Nanobody design against a helix-turn-helix domain

The target is a helix-turn-helix domain protein from Planctomycetota, possibly one domain of a longer chain.

Target sequence: MSQPPLLLTVGEIARRLDTKVHRIEYIIRSRHIEATGWAGHARVFSEANFDHIASELKRIDEERSATHSQLSTRKEVTR

The binder is a nanobody of 113 residues, starting from: DVQLQASGGGSVQAGGSLRLSCVASQNIPSKLPMGWYRQVPGSQRERVALITSDVTFYAGSVEGRFTISRDNAKNSIYLQMNNLKPEDSAVYYCRADYRYEYWGQGTQVTVSS

A model of the two together, with the target as the first chain:
């Protein structure tokens, strides 16, 4: 049994991932993710697009954590 | 309309474990994100964990100690909470976001030092 297809706007993606729209727009642009179609003037994205965007958001968050860890270690040595 | 029922809260000593459950009243698409949030009186509700079909997200304060999981056959998500700290004491809520934002009623977690 298949699930009904989900087509999502950028705003809906951001809401479902509990993050800011500009973060979703950055990922779409930088990873060259193409909209599945249009609902009026709004781009819509498939479940596969959503999964890709979620994975990229996760990767970005992991990179930020690794960077902060390195900086914190350095700062604690001097004083 | 979707109703979410959270359970599994209780009182434990610091270092203990609890497992929260959240059951949806009807089938939710298997890729629909669901999550756990917590709130201490007088503060805003904060995200603890979020699960999609492929990835999980955690608040930094709980990473390595908490694990969110999903059982689509039971329309449920879970939160395994290990090495609990007094700072984890809060009312925990589950959330689903389909056409509207749906919240369960809370379940209280209390961690004593």
């Amino acid at each position: 049994m298949s699930q009904p297809p989900l087509l999502l706007t950028v705003g809906e993606i951001a809401r479902r991932l509990d993050t800011k729209v500009h973060r979703i727009e950055y990922i779409i642009r930088s990873r060259h993710i193409e909209a599945t179609g249009w609902a009026g003037h709004a781009r819509v994205f498939s479940e596969a697009n959503f999964d890709h965007i979620a994975s990229e958001l996760k990767r970005i968050d992991e990179e930020r954590s690794a960077t902060h860890s390195q900086l914190s270690t350095r700062k604690e040595v001097t004083r | 309309d979707v109703q979410l029922q959270a359970s599994g809260g209780g009182s434990v000593q610091a270092g203990g474990s609890l497992r929260l459950s959240c059951v949806a009243s009807q089938n939710i698409p298997s890729k629909l994100p669901m999550g756990w949030y917590r709130q201490v009186p007088g503060s805003q509700r904060e995200r603890v964990a979020l699960i999609t079909s492929d990835v999980t997200f955690y608040a930094g304060s709980v990473e390595g100690r908490f694990t969110i999981s999903r059982d689509n056959a039971k329309n449920s998500i879970y939160l395994q909470m290990n090495n609990l700290k007094p700072e984890d004491s809060a009312v925990y809520y589950c959330r689903a976001d389909y056409r509207y934002e749906y919240w369960g009623q809370g379940t209280q977690v209390t961690v004593s030092s």

The site on the target is mostly helical. It includes the stretch R15, R16 and L17, the adjoining loop residue D18, and a face running from E47 to D61. Positions are counted sequentially along each chain, without antibody numbering. All structures and binding changes here are computed, not measured. Each variant is built from and compared with the reference, the best design so far.

Variant 1. Would you expect F to E at position 57, in the binder's CDR2 loop, to improve, impair or maintain binding? Prediction: likely impairs. Binder F57 rests against target L57 and K58, whereas the variant has no reliable placement. Glutamate could pair with lysine, but probably cannot replace the ring's nonpolar surface. The reference stays.

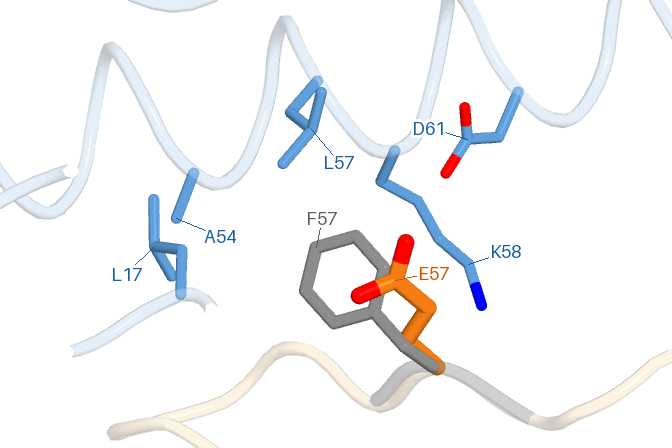
F to E at 57, overlaid on the reference pose near target L57 and K58, with the old side chain gray, the new one orange and target residues blue. In every panel, a dashed line is a polar contact in that particular model; some don't hold up in repeat predictions, and the text doesn't count them.

Variant 2. Do I to L at position 28 (CDR1), L to W at 50 (CDR2) and D to E at 97 (CDR3) give better affinity than the reference has? Prediction: no, poorer affinity. In the reference, binder I28 has no steady contact, L50 touches target L17, and binder D97 forms a salt bridge with target R15. The variant's pose is uncertain. Tryptophan may crowd the interface, but no replacement is isolated.

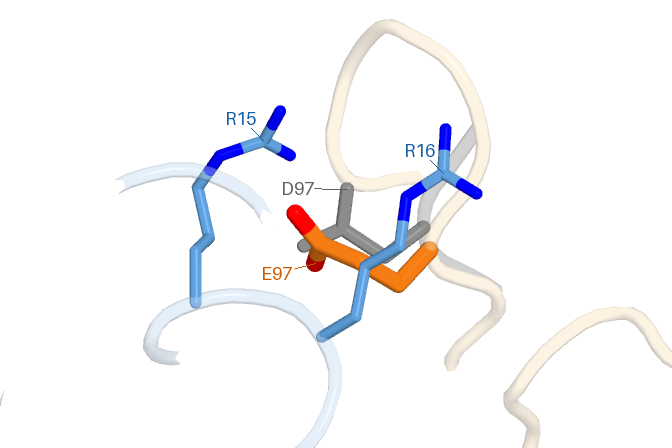
D to E at 97, overlaid on the reference pose beside target R15 and R16.

Variant 3. Do P to T at position 29 (CDR1) and T to V at 52 (CDR2) help or hurt? Prediction: they hurt. Binder P29 makes no lasting contact, while T52 sits against target F50. No dependable pose emerges. Losing proline's rigidity or threonine's hydroxyl could unsettle a loop, so the cause remains open.

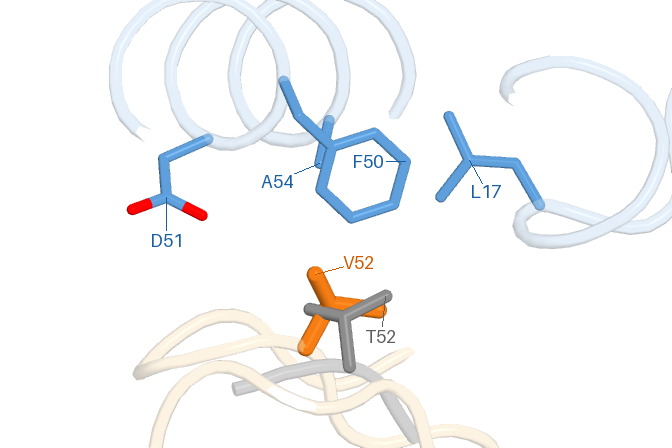
T to V at 52, with target L17, F50, D51 and A54.

Variant 4. Is binding improved, impaired or maintained by T to H at position 52, with Y to F at 98 and R to Y at 99 in CDR3? Prediction: likely impaired. The reference's Y98 hydrogen-bonds through its backbone to target R16, and its R99 has no regular partner. The variant cannot be placed confidently. Histidine may be too bulky beside target F50, though the other replacements could contribute.

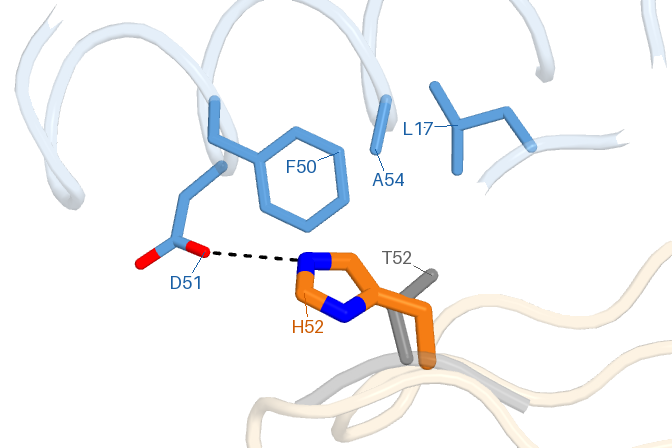
T to H at 52, with target L17, F50, D51 and A54.

Variant 5. Does affinity rise with S to R at position 30 (CDR1), D to E at 97 and E to R at 101 (CDR3)? Prediction: no, it falls. In the reference, binder S30 has no steady contact and E101 only grazes target R15. The variant finds no convincing pose. Added positive charge near target R15 and R16 is one plausible cause.

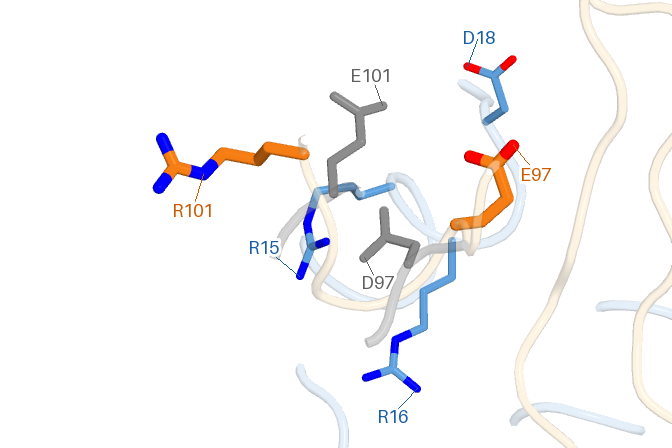
D to E at 97 and E to R at 101, overlaid on the reference pose near target R15, R16 and D18.

Variant 6. Do L to I at position 32 (CDR1), T to V at 52 and T to K at 56 (CDR2) help or hurt? Prediction: they hurt. The reference's L32 lies against target R16, and its T56 backbone bonds to target K58. With the variant's placement uncertain, contacts cannot apportion the loss.

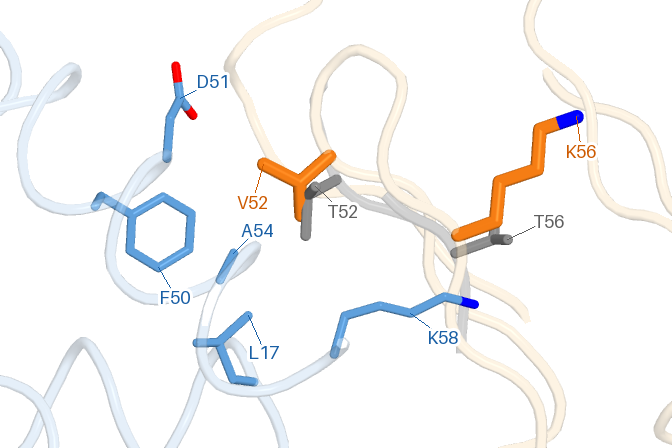
T to V at 52 and T to K at 56, with target F50, A54 and K58.

Variant 7. Would you expect L to Y at position 50 to improve, impair or maintain binding? Prediction: likely impairs. Binder L50 makes a nonpolar contact with target L17, and tyrosine leaves no trustworthy pose. Together with the tryptophan variant, this suggests little room for a ring. The starting design remains the reference.

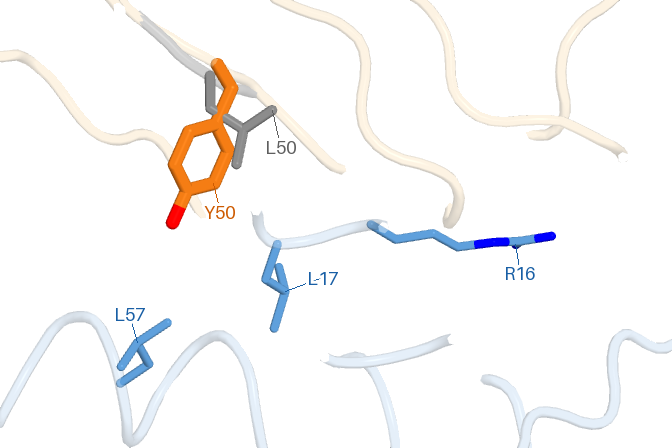
L to Y at 50, overlaid on the reference pose near target R16, L17 and L57.

Variant 8. Does D to A at position 97 give better affinity than the reference has? Prediction: yes, far better. Alanine gives up the salt bridge to target R15 but still touches target R16. Binder E101 now forms a salt bridge with that same R15, and the binder's Y98 backbone gains a hydrogen bond to it. A small, neutral residue apparently lets CDR3 engage the arginine more favorably. This becomes the reference.

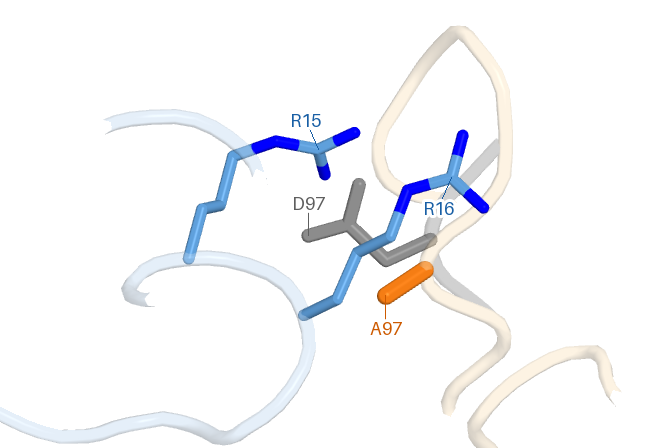
D to A at 97, beside target R15 and R16.

Variant 9. Do T to V at position 52 and Y to L at 98 help or hurt? Prediction: they hurt. Binder V52 still touches target F50, and binder L98 keeps the backbone bond to target R15 but loses that to R16. Binder P33, R95 and A97 each lose a contact, while K31, L32 and R47 each gain one. The interface seems to shift, with neither replacement clearly responsible. Neither is kept.

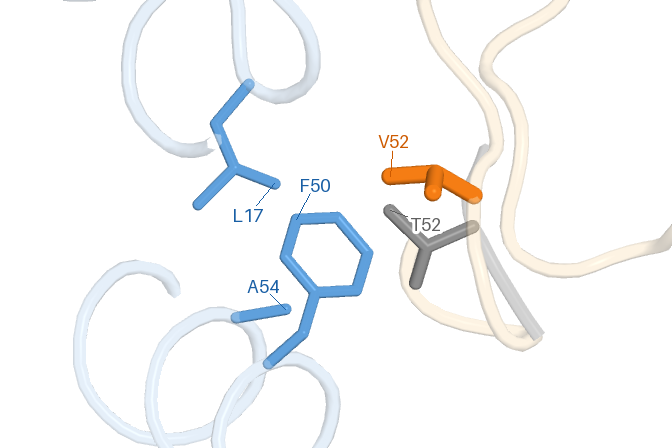
T to V at 52, with target L17, F50 and A54.

Variant 10. Is binding improved, impaired or maintained by T to K at position 56 and E to D at 101? Prediction: likely improved. Binder K56 preserves the backbone bond to target K58, and the shorter D101 preserves the salt bridge to target R15. These unchanged contacts do not explain the gain. Both replacements enter the reference.

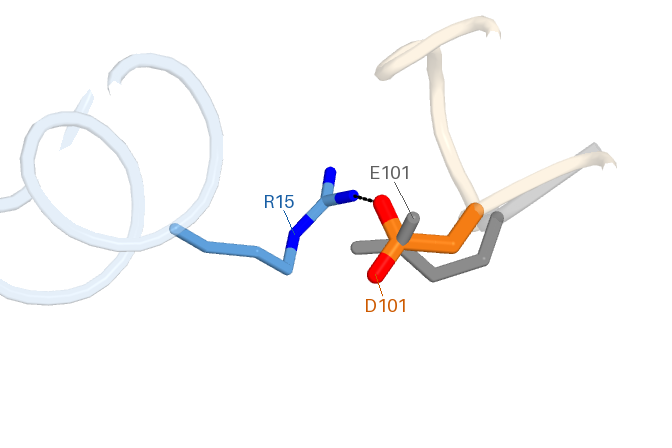
E to D at 101, beside target R15.

Variant 11. Does F to D at position 57 give better affinity? Prediction: no, far poorer. The ring that covers target L57 and K58 is gone, and no reliable pose remains. As with glutamate, an acid seems ill suited to a leucine and the hydrocarbon stem of a lysine. The reference keeps F57.

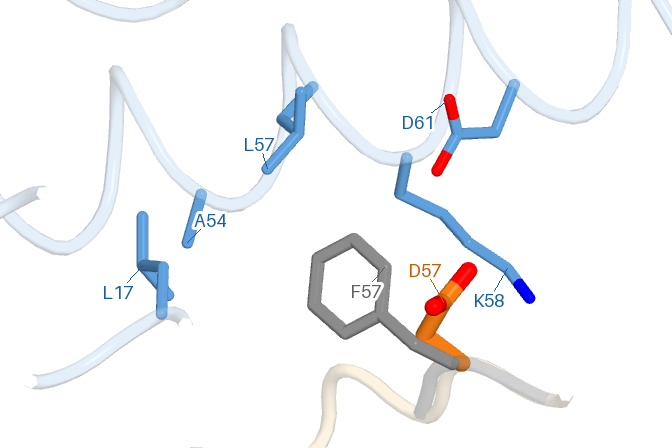
F to D at 57, overlaid on the reference pose near target L57, K58 and D61.

Variant 12. Do K to I at position 31 (CDR1), L to T at 32 and Y to L at 98 help or hurt? Prediction: they help. Binder position 31 trades a salt bridge with target D51 for packing against target E47 and F50. Binder T32 gives up a faint contact with target R16, binder L98 retains the backbone bond to target R15, and binder R95 gains a bond to the target's R16 backbone. Nonpolar packing may contribute, but no replacement can be credited alone. All three are carried forward.

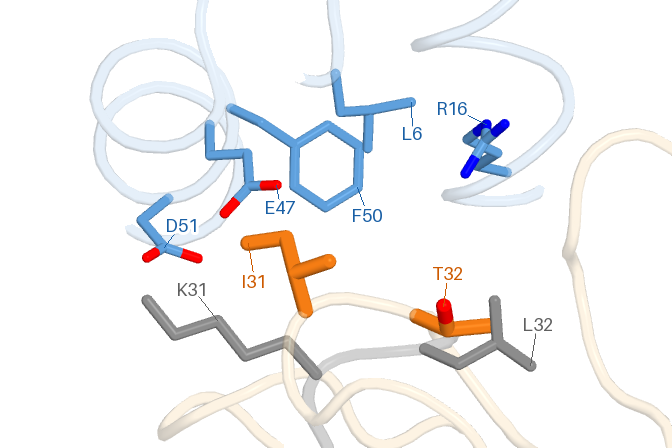
K to I at 31 and L to T at 32, with target R16, E47, F50 and D51.

Variant 13. Would you expect P to W at position 33 (CDR1) and L to I at 50 to improve, impair or maintain binding? Prediction: likely impairs, by a wide margin. The reference's P33 nestles against target R16 and F50, and its L50 against target L17. The variant has no credible pose. Tryptophan may overfill proline's space, and isoleucine's branching may also fit poorly. Both are dropped.

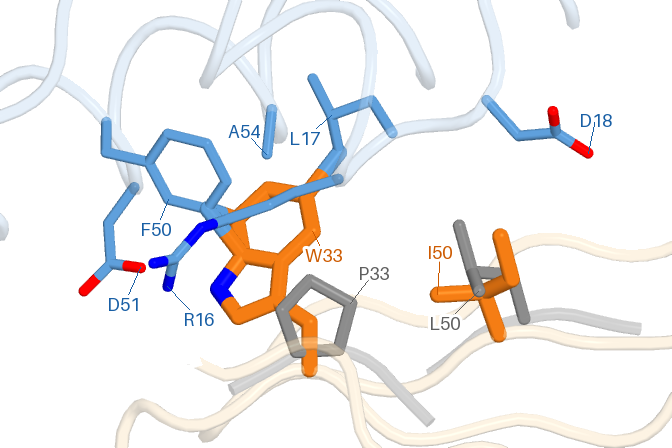
P to W at 33 and L to I at 50, with target R16, L17 and F50.

Variant 14. Does affinity rise with V to I at position 55 (CDR2), L to Y at 98 and D to G at 101? Prediction: no, it falls sharply. Binder I55 adds target S55 to valine's contacts with target A54 and K58. However, binder Y98 and G101 make no steady contact, and R95 loses its bonds to the backbone of target R15 and R16. Removing the acid may release CDR3, though it is not tested alone. The reference stays.

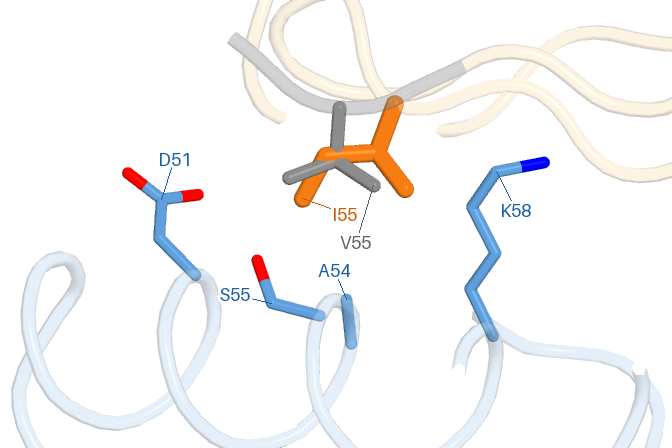
V to I at 55, with target D51, A54, S55 and K58.

Variant 15. Does L to E at position 98 help or hurt? Prediction: neither. Binder E98 keeps the backbone bond to target R15 and adds one to R16, but forms no salt bridge. Binder I31 and T52 pick up contacts with target D51 and F50, respectively, to no clear benefit. Position 98 seems to act mainly through its backbone. The reference keeps L98.

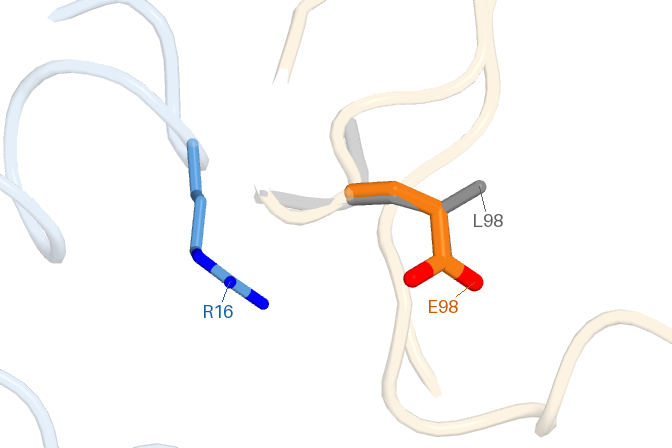
L to E at 98, beside target R16.

Variant 16. Is binding improved, impaired or maintained by D to E at position 101? Prediction: likely maintained. Either acid reaches target R15, so charge appears to matter more than length. This hints that K56 supplied the gain in variant 10, although the surrounding sequence has since changed. The reference keeps D101.

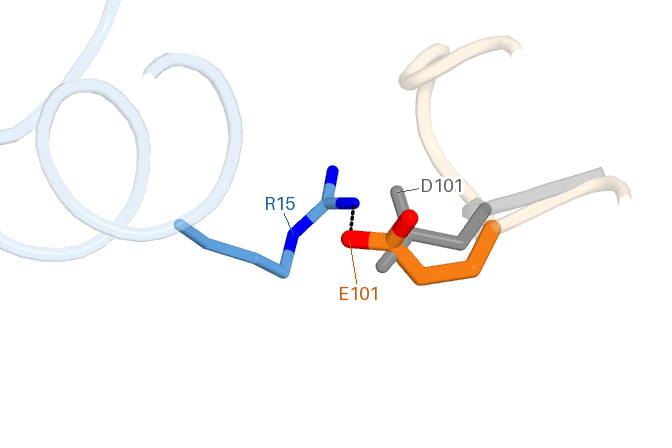
D to E at 101, beside target R15.

The best design is variant 12, with a confidently modelled interface and far better predicted binding than the start. It carries I31, T32, K56, A97, L98 and D101.

Final sequence: DVQLQASGGGSVQAGGSLRLSCVASQNIPSITPMGWYRQVPGSQRERVALITSDVKFYAGSVEGRFTISRDNAKNSIYLQMNNLKPEDSAVYYCRAALRYDYWGQGTQVTVSS

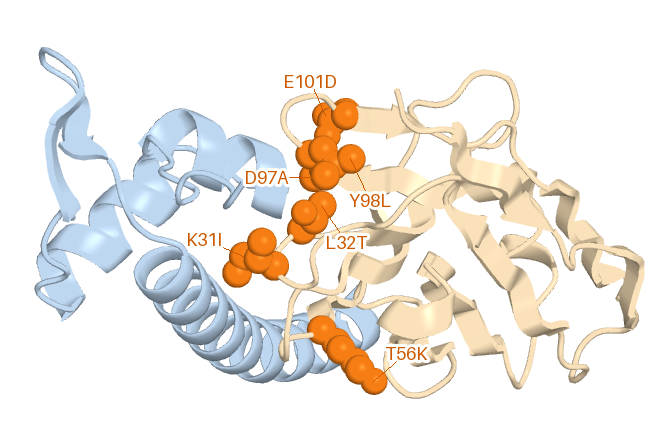
The final complex, with the target pale blue, the binder pale orange and side chains that differ from the start as orange spheres.

The predictions favor a CDR3 that grips target R15 and R16, with small, neutral alanine at binder position 97, either acid at 101, and hydrogen bonds from R95 and the backbone of residues 97 to 99. Position 98 accepts leucine or glutamate. They also favor nonpolar cover: binder I31 and P33 on target F50, binder L50 on target L17, and binder V55 and F57 across target A54, L57 and K58. Binder K56 bonds through its backbone to target K58. Binder Y37, R47 and S53 supply hydrogen bonds to target D18, L17 and D51, respectively, but are never varied.

The predictions argue against acids at binder positions 57 and 97 and a large ring at 50. Bulk at 33, replacing T52 and removing the acid at 101 also look risky, though that evidence comes only from combined replacements.